# Fitting an antibody to a charged helical surface

A surface that mixes acids, bases and aromatic rings poses a chemical problem: a binder must cover the rings without burying neighbouring polar groups unpaired. Such a site, mostly helical, lay on the target, an immunity protein 30 domain-containing protein from Flavobacteriaceae.

Target sequence, possibly a single domain: MEKYLQPIKDFIKKNKEDLDETEFICLQYEVTDQMEADKIGFEAVESILKLMEENPLVEFGTPGPFTHFIENFYTEKQQDYINLVKQSVAEKPTIHTIWLLHRIINGSENEKATILIEILKSISKNTEIQQEIRDVANNFLEYQEKKD

Starting antibody Fv: VH: DVQLQESGPSLVKPSQTLSLTCSVTGDLKSVPAWSWIRKFPGNRLEYMGYVLSETFKFYNPSLKSRISITRDTSKNQYYLDLNSVTTEDTATYYCANEELDYWGQGTLVTVSA VL: DIVLTQSPATLSVTPGNSVSLSCRASQSSNSYLHWYQQKSHESPRLLIKAALLLLSGIPSRFSGSGSGTDFTLSINSVETEDFGMYFCQQNHFDLVTFGGGTKLEIK

Predicted starting complex, target first:
């Protein structure tokens, strides 16, 4: 996995103050295309989540090729995927991984959704978490209230 | 390349269900989620929602429980069902990918008695 | 929800002149702002991604600028093929919203 993700890490490091979003997304597509060609599977999910955890305020697209790549496993390895995202968000929340969790909430039945929403509430109330991340959690909590 | 084509009835009566199909050709693996958007008379665009899988989806709250978006991966087709339509649902309906950079041609649906 | 307010609603221009179209967001978000062109009987066409980034095949007379809540699409030396509707689009994560559009028409 490092072979595929190192160019992404290098790009973010080199462009910390001036991240070109189109160049970044194009690089992500090149990487996911190569991963697909090499038949990289579910093992990528943890590594991609770790990449996002290390860059908590970086947007990886709307939602972008990494998101599409890992969400392909939702159907065949649903519980494992949910557990990894849930654990990632609970331990090291980021603006992008909270969005991954919210997409899971939107597809979940009421009982499971309620449990996952509690993670968003915990993030929202934790003043040690960066305000930008808490704002994202609050926006998703507002959406869930409106849906009702 | 990815190409999209909407199909379905051009005229629907009030209180019925509007049902449309989006047929997709090309490289489907690079674009796993698909959206529906509509344009009302007067040029207002409204995002309706997306589907990734049978259970992984999002609907615009403004449509509440009237909307269903589904897929059939064996046919490379995506479906929109909008129930209990009124004349206010008259619009051109588009399918597009989630990132909204691939759009179908659109299909005009008129809701009229 | 993020409300996008486009102004003016209609902009009349003589070909060869330059114009600027405005899009104002009700709040800043961590989502990208995009610009679309739609001509009569056609589907929307993405012109500019992430406020600034001209898509391949779009003429260089189009440019985007802005950040936060205020965004501008500029067309230098408008050509007759540029007339039509222009929309801005932003998402609040999953919920996509569009501006009300600006109609660019011949003066």
């Amino acid at each position: 996995m490092e072979k595929y993700l190192q160019p992404i890490k290098d790009f973010i490091k080199k462009n910390k103050e001036d991240l070109d979003e189109t160049e970044f997304i194009c690089l992500q597509y090149e990487v996911t295309d190569q991963m697909e060609a090499d038949k990289i599977g579910f093992e990528a999910v943890e590594s991609i989540l770790k990449l996002m955890e290390e860059n908590p305020l970086v947007e990886f697209g709307t939602p972008g090729p990494f998101t599409h790549f890992i969400e392909n496993f939702y159907t065949e390895k649903q519980q494992d995927y949910i557990n990894l995202v849930k654990q990632s968000v609970a331990e090291k929340p980021t603006i992008h991984t909270i969005w991954l969790l919210h997409r899971i909430i939107n597809g979940s039945e009421n009982e499971k959704a309620t449990i996952l929403i509690e993670i968003l509430k915990s993030i929202s109330k934790n003043t040690e978490i960066q305000q930008e991340i808490r704002d994202v959690a609050n926006n998703f909590l507002e959406y869930q209230e409106k849906k009702d | 390349d990815v190409q999209l084509q909407e199909s379905g009835p051009s005229l629907v009566k009030p209180s019925q269900t509007l049902s449309l199909t989006c047929s997709v050709t090309g490289d489907l693996k690079s674009v796993p989620a698909w959206s529906w958007i509509r344009k009302f008379p007067g040029n207002r665009l409204e995002y309706m929602g997306y589907v990734l899988s049978e259970t992984f989806k999002f609907y615009n709250p403004s449509l509440k429980s009237r909307i269903s978006i589904t897929r059939d991966t064996s046919k490379n087709q995506y479906y929109l069902d909008l129930n209990s339509v009124t004349t206010e649902d008259t619009a051109t309906y588009y399918c597009a990918n989630e990132e909204l950079d691939y759009w179908g041609q659109g299909t005009l649906v008129t809701v009229s008695a | 929800d993020i409300v996008l307010t486009q102004s003016p609603a209609t902009l009349s221009v003589t070909p060869g002149n330059s114009v600027s179209l405005s899009c104002r967001a009700s709040q800043s978000s961590n989502s990208y702002l995009h610009w679309y062109q739609q001509k009569s009987h056609e589907s929307p066409r993405l012109l500019i991604k992430a406020a600034l980034l001209l898509l391949s095949g779009i003429p260089s007379r189009f440019s985007g600028s802005g950040s936060g809540t205020d965004f501008t699409l500029s067309i230098n030396s408008v050509e007759t093929e540029d007339f039509g509707m222009y929309f801005c689009q932003q998402n609040h994560f999953d919920l996509v919203t569009f501006g009300g559009g600006t109609k660019l028409e011949i003066k």

All structures and outcomes came from computer models of the complex, not from measurement. Each step mutated the running best. Below, antibody residues are marked heavy or light, and all others belong to the target. Numbering is sequential along each chain rather than by an antibody scheme.

## Step 1. Heavy positions 31 and 33

Heavy p.Val31Ser + p.Ala33Arg, in CDR-H1, was predicted to be strongly beneficial and became the running best. Heavy position 31 had no stable contact before or after. Heavy Ala33 had none either, but arginine formed a salt bridge with target Glu71, packed against His68, and hydrogen-bonded to its backbone and to Asn72. Heavy Thr55 also gained bonds to Tyr74 and Gln78. These gains plausibly outweighed repulsion from nearby Arg103, although neither mutation was isolated here.

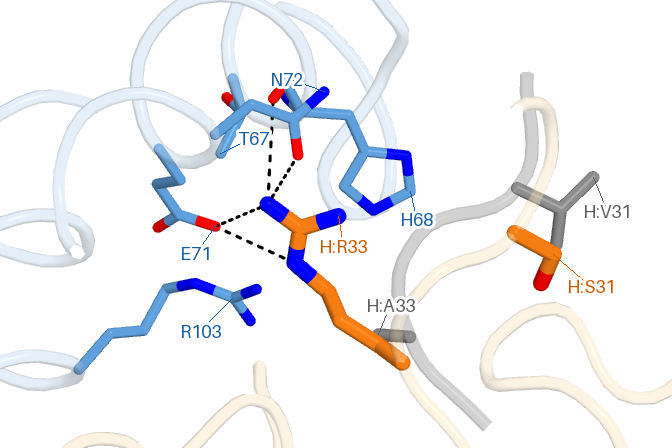
Heavy p.Val31Ser + p.Ala33Arg near His68, Glu71, Asn72 and Arg103, with old side chains gray, new ones orange and target residues blue. Dashes in these pictures mark polar contacts in a single prediction; some don't hold up in repeat predictions, and the text doesn't count them.

## Step 2. Light position 94

With light p.Asp94Phe, in CDR-L3, the antibody was predicted to bind far more weakly. Aspartate had packed against and hydrogen-bonded to target Trp99 while pairing with Arg103. The variant could not be placed reliably, so its contacts were unknown, but losing the carboxylate was a likely cause.

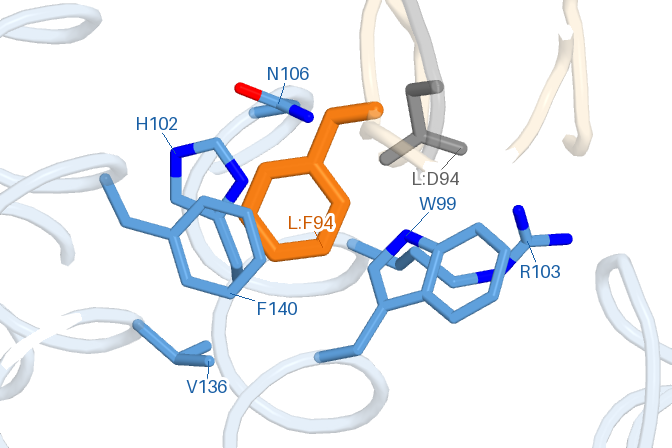
Light p.Asp94Phe laid onto the earlier pose, near target Trp99, His102 and Arg103.

## Step 3. Heavy positions 33 and 56

Heavy p.Arg33Leu + p.Phe56Tyr was predicted to be strongly deleterious. Leucine surrendered arginine's salt bridge and hydrogen bonds and only grazed target Glu71 and Arg103. In CDR-H2, tyrosine added hydrogen bonds to those two residues and still packed against Tyr74, but heavy Thr55 lost bonds to Tyr74 and Gln78. The cost could not be divided between the mutations.

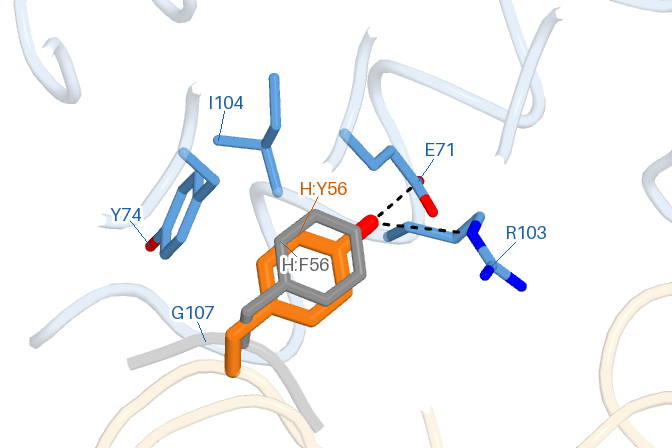
Heavy p.Phe56Tyr near target Glu71, Tyr74, Arg103 and Ile104.

## Step 4. Heavy position 55

Weaker binding was predicted for heavy p.Thr55Ile, in CDR-H2. Threonine had hydrogen-bonded to target Tyr74 and Gln78, whereas isoleucine, lacking a hydroxyl, simply rested against Tyr74 and Gly107. Heavy Glu98 also lost its salt bridge to Arg103, and heavy Glu99 its bond to His68. Packing appeared a poor substitute for hydrogen bonding here.

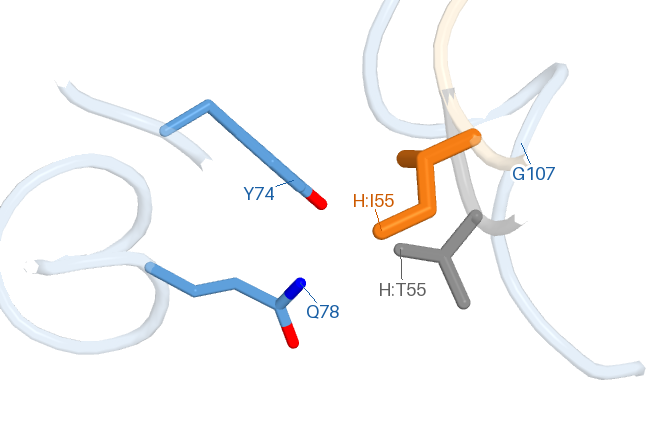
Heavy p.Thr55Ile near target Tyr74, Gln78 and Gly107.

## Step 5. Heavy position 55 and light position 93

The combination heavy p.Thr55Ser + light p.Phe93Asn was predicted to be deleterious. Serine preserved threonine's hydrogen bonds. In CDR-L3, phenylalanine had covered target Trp99, Val136 and Phe140, while the smaller, polar asparagine reached only Phe140. Despite some new packing elsewhere, uncovering this hydrophobic patch may have been costly, though this step alone could not establish that.

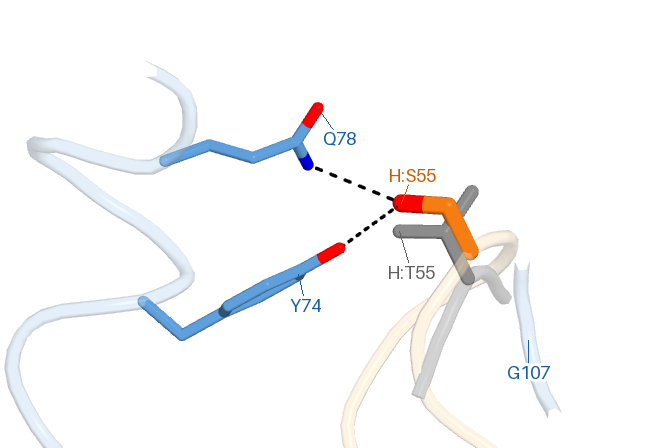
Heavy p.Thr55Ser near target Tyr74, Gln78 and Gly107.

## Step 6. Heavy position 53

The CDR-H2 variant heavy p.Ser53Gly was predicted to bind more weakly. Serine had only brushed target Tyr74 and Thr75, and glycine made no lasting contact. Heavy Phe56 gained packing against Ile104, but heavy Arg33 lost its packing against His68, and heavy Thr55 lost bonds to Tyr74 and Gln78. Glycine's flexibility may have unsettled the loop.

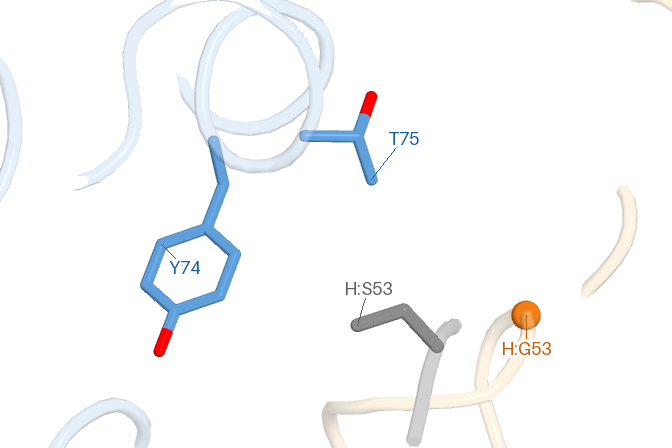
Heavy p.Ser53Gly near target Tyr74 and Thr75.

## Step 7. Heavy position 55

On its own, heavy p.Thr55Ser was predicted to be beneficial, and it joined the running best. The hydrogen bonds to target Tyr74 and Gln78 persisted, so the contacts did not explain the gain. Perhaps the hydroxyl fitted more easily without threonine's methyl group. The result also pointed to light p.Phe93Asn as the harmful mutation in step 5.

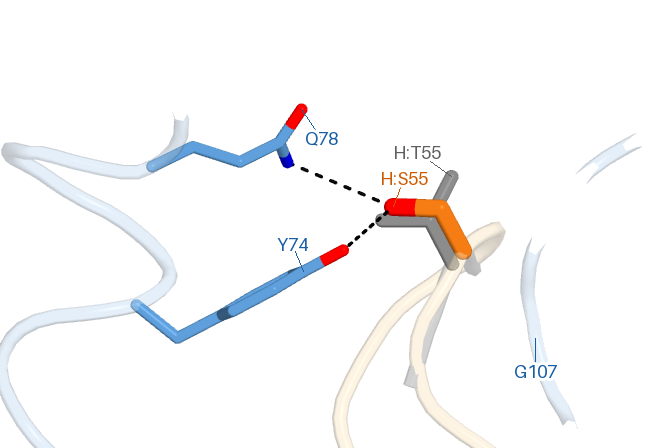
Heavy p.Thr55Ser beside target Tyr74, Gln78 and Gly107.

## Step 8. Light position 53

Light p.Leu53Glu, in CDR-L2, was predicted to be strongly deleterious. Leucine had made glancing contact with target Cys26, and glutamate instead lay against Thr22. So small a change in contacts did not explain the loss, although partly burying an unpaired charge could have contributed.

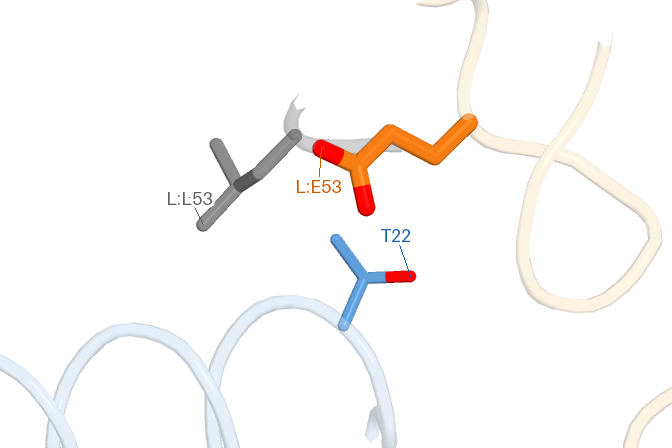
Light p.Leu53Glu near target Thr22, with the old binder laid onto the new pose.

## Step 9. Heavy positions 33 and 56

Much weaker binding was predicted for heavy p.Arg33Tyr + p.Phe56Met. Tyrosine packed against target His68 and Glu71 but offered the latter a hydrogen bond in place of a salt bridge. Methionine kept phenylalanine's contacts with Glu71 and Tyr74 and missed Arg103. Heavy Ser55 traded its side-chain hydrogen bonds for packing against Tyr74. Either mutation, or both, could have been responsible.

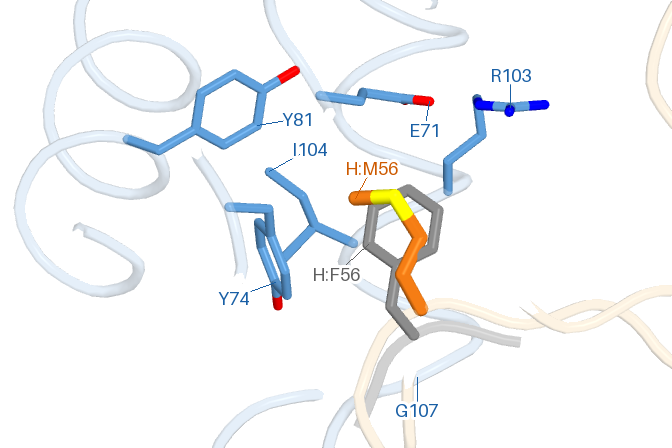
Heavy p.Phe56Met near target Glu71, Tyr74 and Arg103.

## Step 10. Heavy position 55

Heavy p.Ser55Leu was predicted to be strongly deleterious. Leucine touched target Tyr74 but gave up the bonds to it and to Gln78, and the salt bridges of heavy Arg33 and heavy Glu98 vanished. As with isoleucine, a bulky nonpolar group seemed to disturb polar contacts well beyond its own.

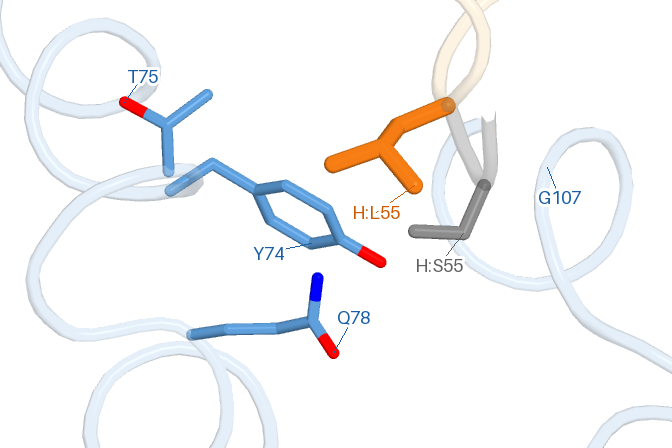
Heavy p.Ser55Leu near target Tyr74, Thr75 and Gln78.

## Step 11. Heavy position 56

The heavy p.Phe56Leu variant was predicted to bind far more weakly. Leucine met the same target residues, Glu71, Tyr74 and Arg103, and light Tyr32 gained a bond to Glu59. However, heavy Ser55 lost its side-chain bonds to Tyr74 and Gln78. The flat ring probably supplied a fit that hydrophobicity alone could not reproduce.

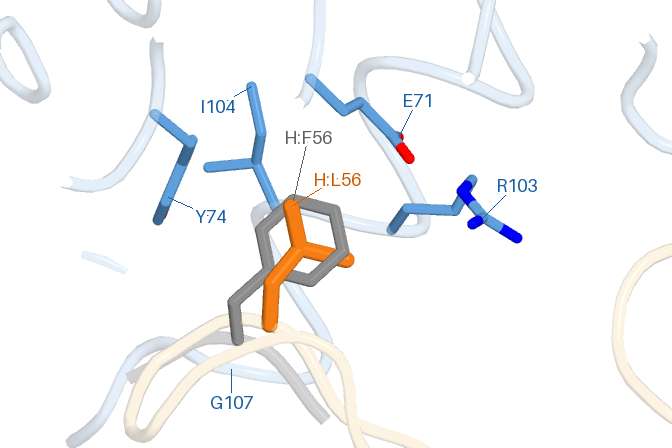
Heavy p.Phe56Leu near target Glu71, Tyr74, Arg103 and Ile104.

## Step 12. Light position 29

With light p.Ser29Val, in CDR-L1, the antibody was predicted to bind more tightly and became the running best. Neither side chain made stable contact with the target, but light Asn91 gained a backbone hydrogen bond to Thr62. The benefit was presumably indirect, perhaps through the positioning of the light-chain loops.

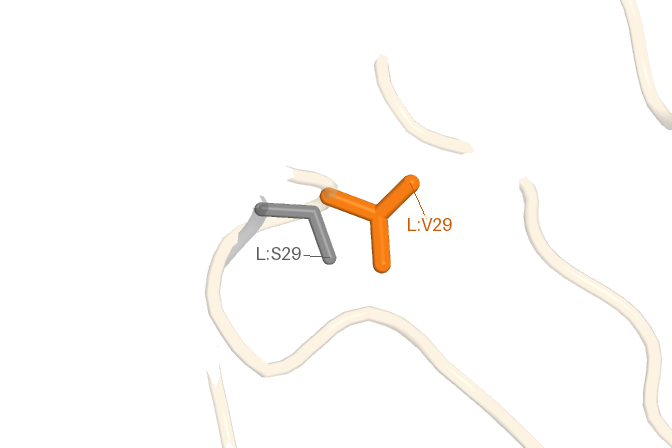
Light p.Ser29Val, with no target residue close enough to be drawn.

## Step 13. Heavy position 33

Alone, heavy p.Arg33Leu was predicted to be deleterious. Leucine merely skimmed the target, forfeiting the salt bridge to Glu71 and the bond to Asn72. New backbone bonds from heavy Lys29 to Asn72 and heavy Ser30 to His68 apparently did not compensate. This supported a role for arginine's reach and charge.

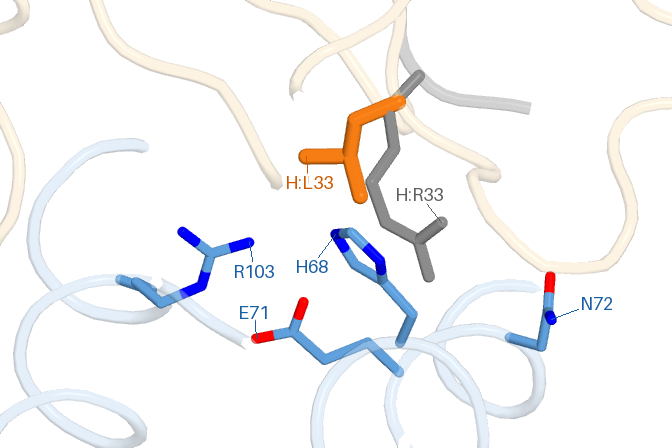
Heavy p.Arg33Leu near target His68, Glu71, Asn72 and Arg103.

## Step 14. Heavy position 54 and light position 32

Together, heavy p.Glu54Gly + light p.Tyr32Val were predicted to be strongly deleterious. The glutamate, in CDR-H2, had scarcely reached target Gly107. The tyrosine, in CDR-L1, had nestled against Glu21, Glu59, Gly61 and Thr62, hydrogen-bonding to Glu21 and the Gly61 backbone. No trustworthy arrangement emerged for the variant. Removing the ring was a plausible cause, but a loop loosened by glycine could not be excluded.

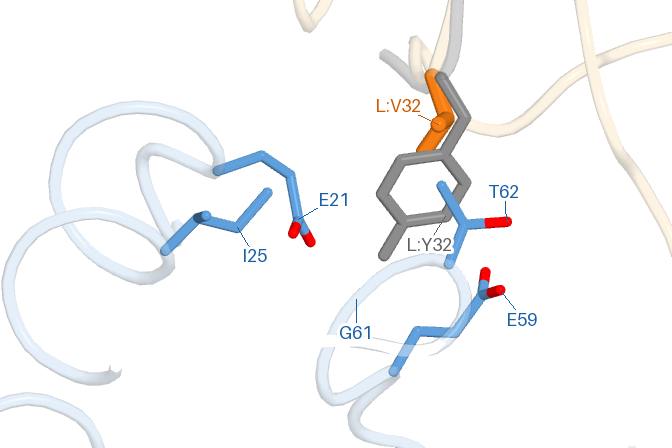
Light p.Tyr32Val laid onto the earlier pose, near target Glu21, Glu59, Gly61 and Thr62.

## Step 15. Heavy position 59

Heavy p.Tyr59Trp, in CDR-H2, gave a design predicted to bind more weakly. Tyrosine had bonded through its backbone to target Tyr143, which tryptophan hardly met, and light Phe93 lost contact with Ile95. The larger ring may have displaced the backbone.

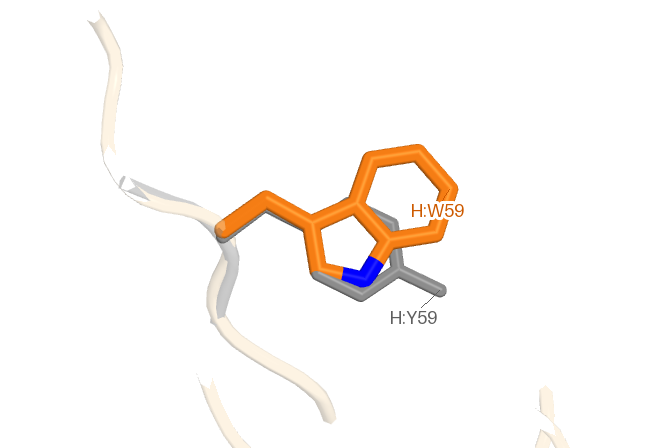
Heavy p.Tyr59Trp, with no target residue near enough to be drawn.

## Step 16. Heavy position 99

The charge reversal heavy p.Glu99Arg, in CDR-H3, was predicted to be strongly deleterious. Glutamate had hydrogen-bonded to target Tyr29 and His68 and packed against the latter. The variant's placement was too uncertain to interpret, but a long cationic donor was unlikely to replace a carboxylate acceptor.

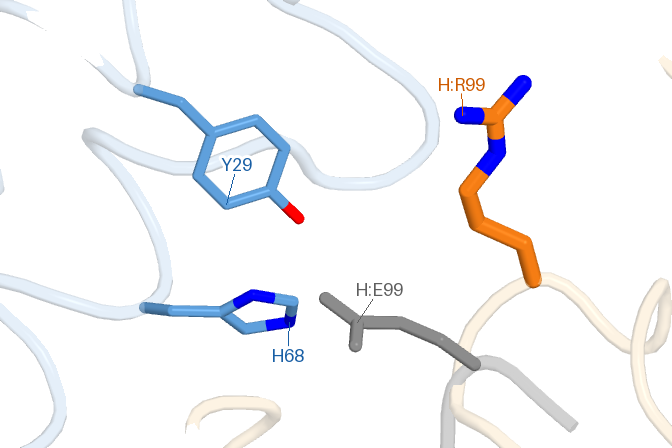
Heavy p.Glu99Arg near target Tyr29 and His68.

## The resulting design and the target's preferences

The overall best came from step 12 and carried heavy p.Val31Ser + p.Ala33Arg + p.Thr55Ser with light p.Ser29Val. It was predicted to bind far more tightly than the starting antibody, through a confidently modelled interface.

Final sequence: VH: DVQLQESGPSLVKPSQTLSLTCSVTGDLKSSPRWSWIRKFPGNRLEYMGYVLSESFKFYNPSLKSRISITRDTSKNQYYLDLNSVTTEDTATYYCANEELDYWGQGTLVTVSA VL: DIVLTQSPATLSVTPGNSVSLSCRASQSVNSYLHWYQQKSHESPRLLIKAALLLLSGIPSRFSGSGSGTDFTLSINSVETEDFGMYFCQQNHFDLVTFGGGTKLEIK

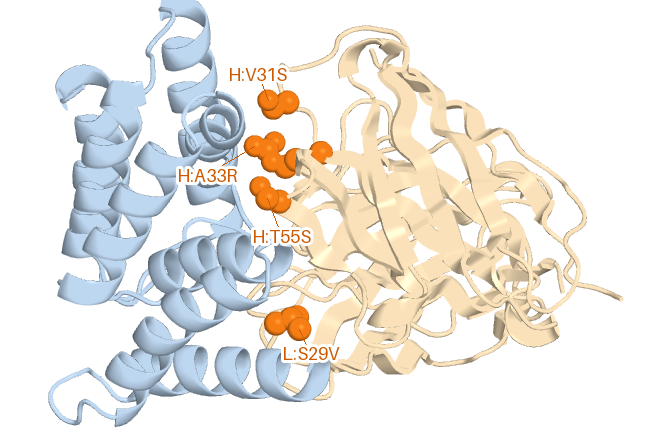
The whole final complex, with the target pale blue, the binder pale orange and side chains that differ from the start as orange spheres.

On the heavy chain, the predictions favored arginine at 33 opposite target Glu71, a small hydroxyl side chain (preferably serine) at 55 beside Tyr74 and Gln78, phenylalanine at 56 against Tyr74 and Arg103, and glutamate at 99 for Tyr29 and His68. Heavy Glu98 paired with Arg103 but was never varied.

On the light chain, they favored phenylalanine at 93 on the hydrophobic patch, aspartate at 94 (finally bonded to target Trp99, His102 and Asn106), and valine at 29 away from direct contact. Light Tyr32 contacted the target extensively, although its contribution was never isolated.

The predictions disfavored replacing paired polar groups with hydrophobic ones, reversing the charge at heavy 99, and placing glutamate at light 53, glycine at heavy 53 or tryptophan at heavy 59. Overall, they favored charged and polar side chains with partners, aromatic rings against aromatic patches, and loops that kept both in place.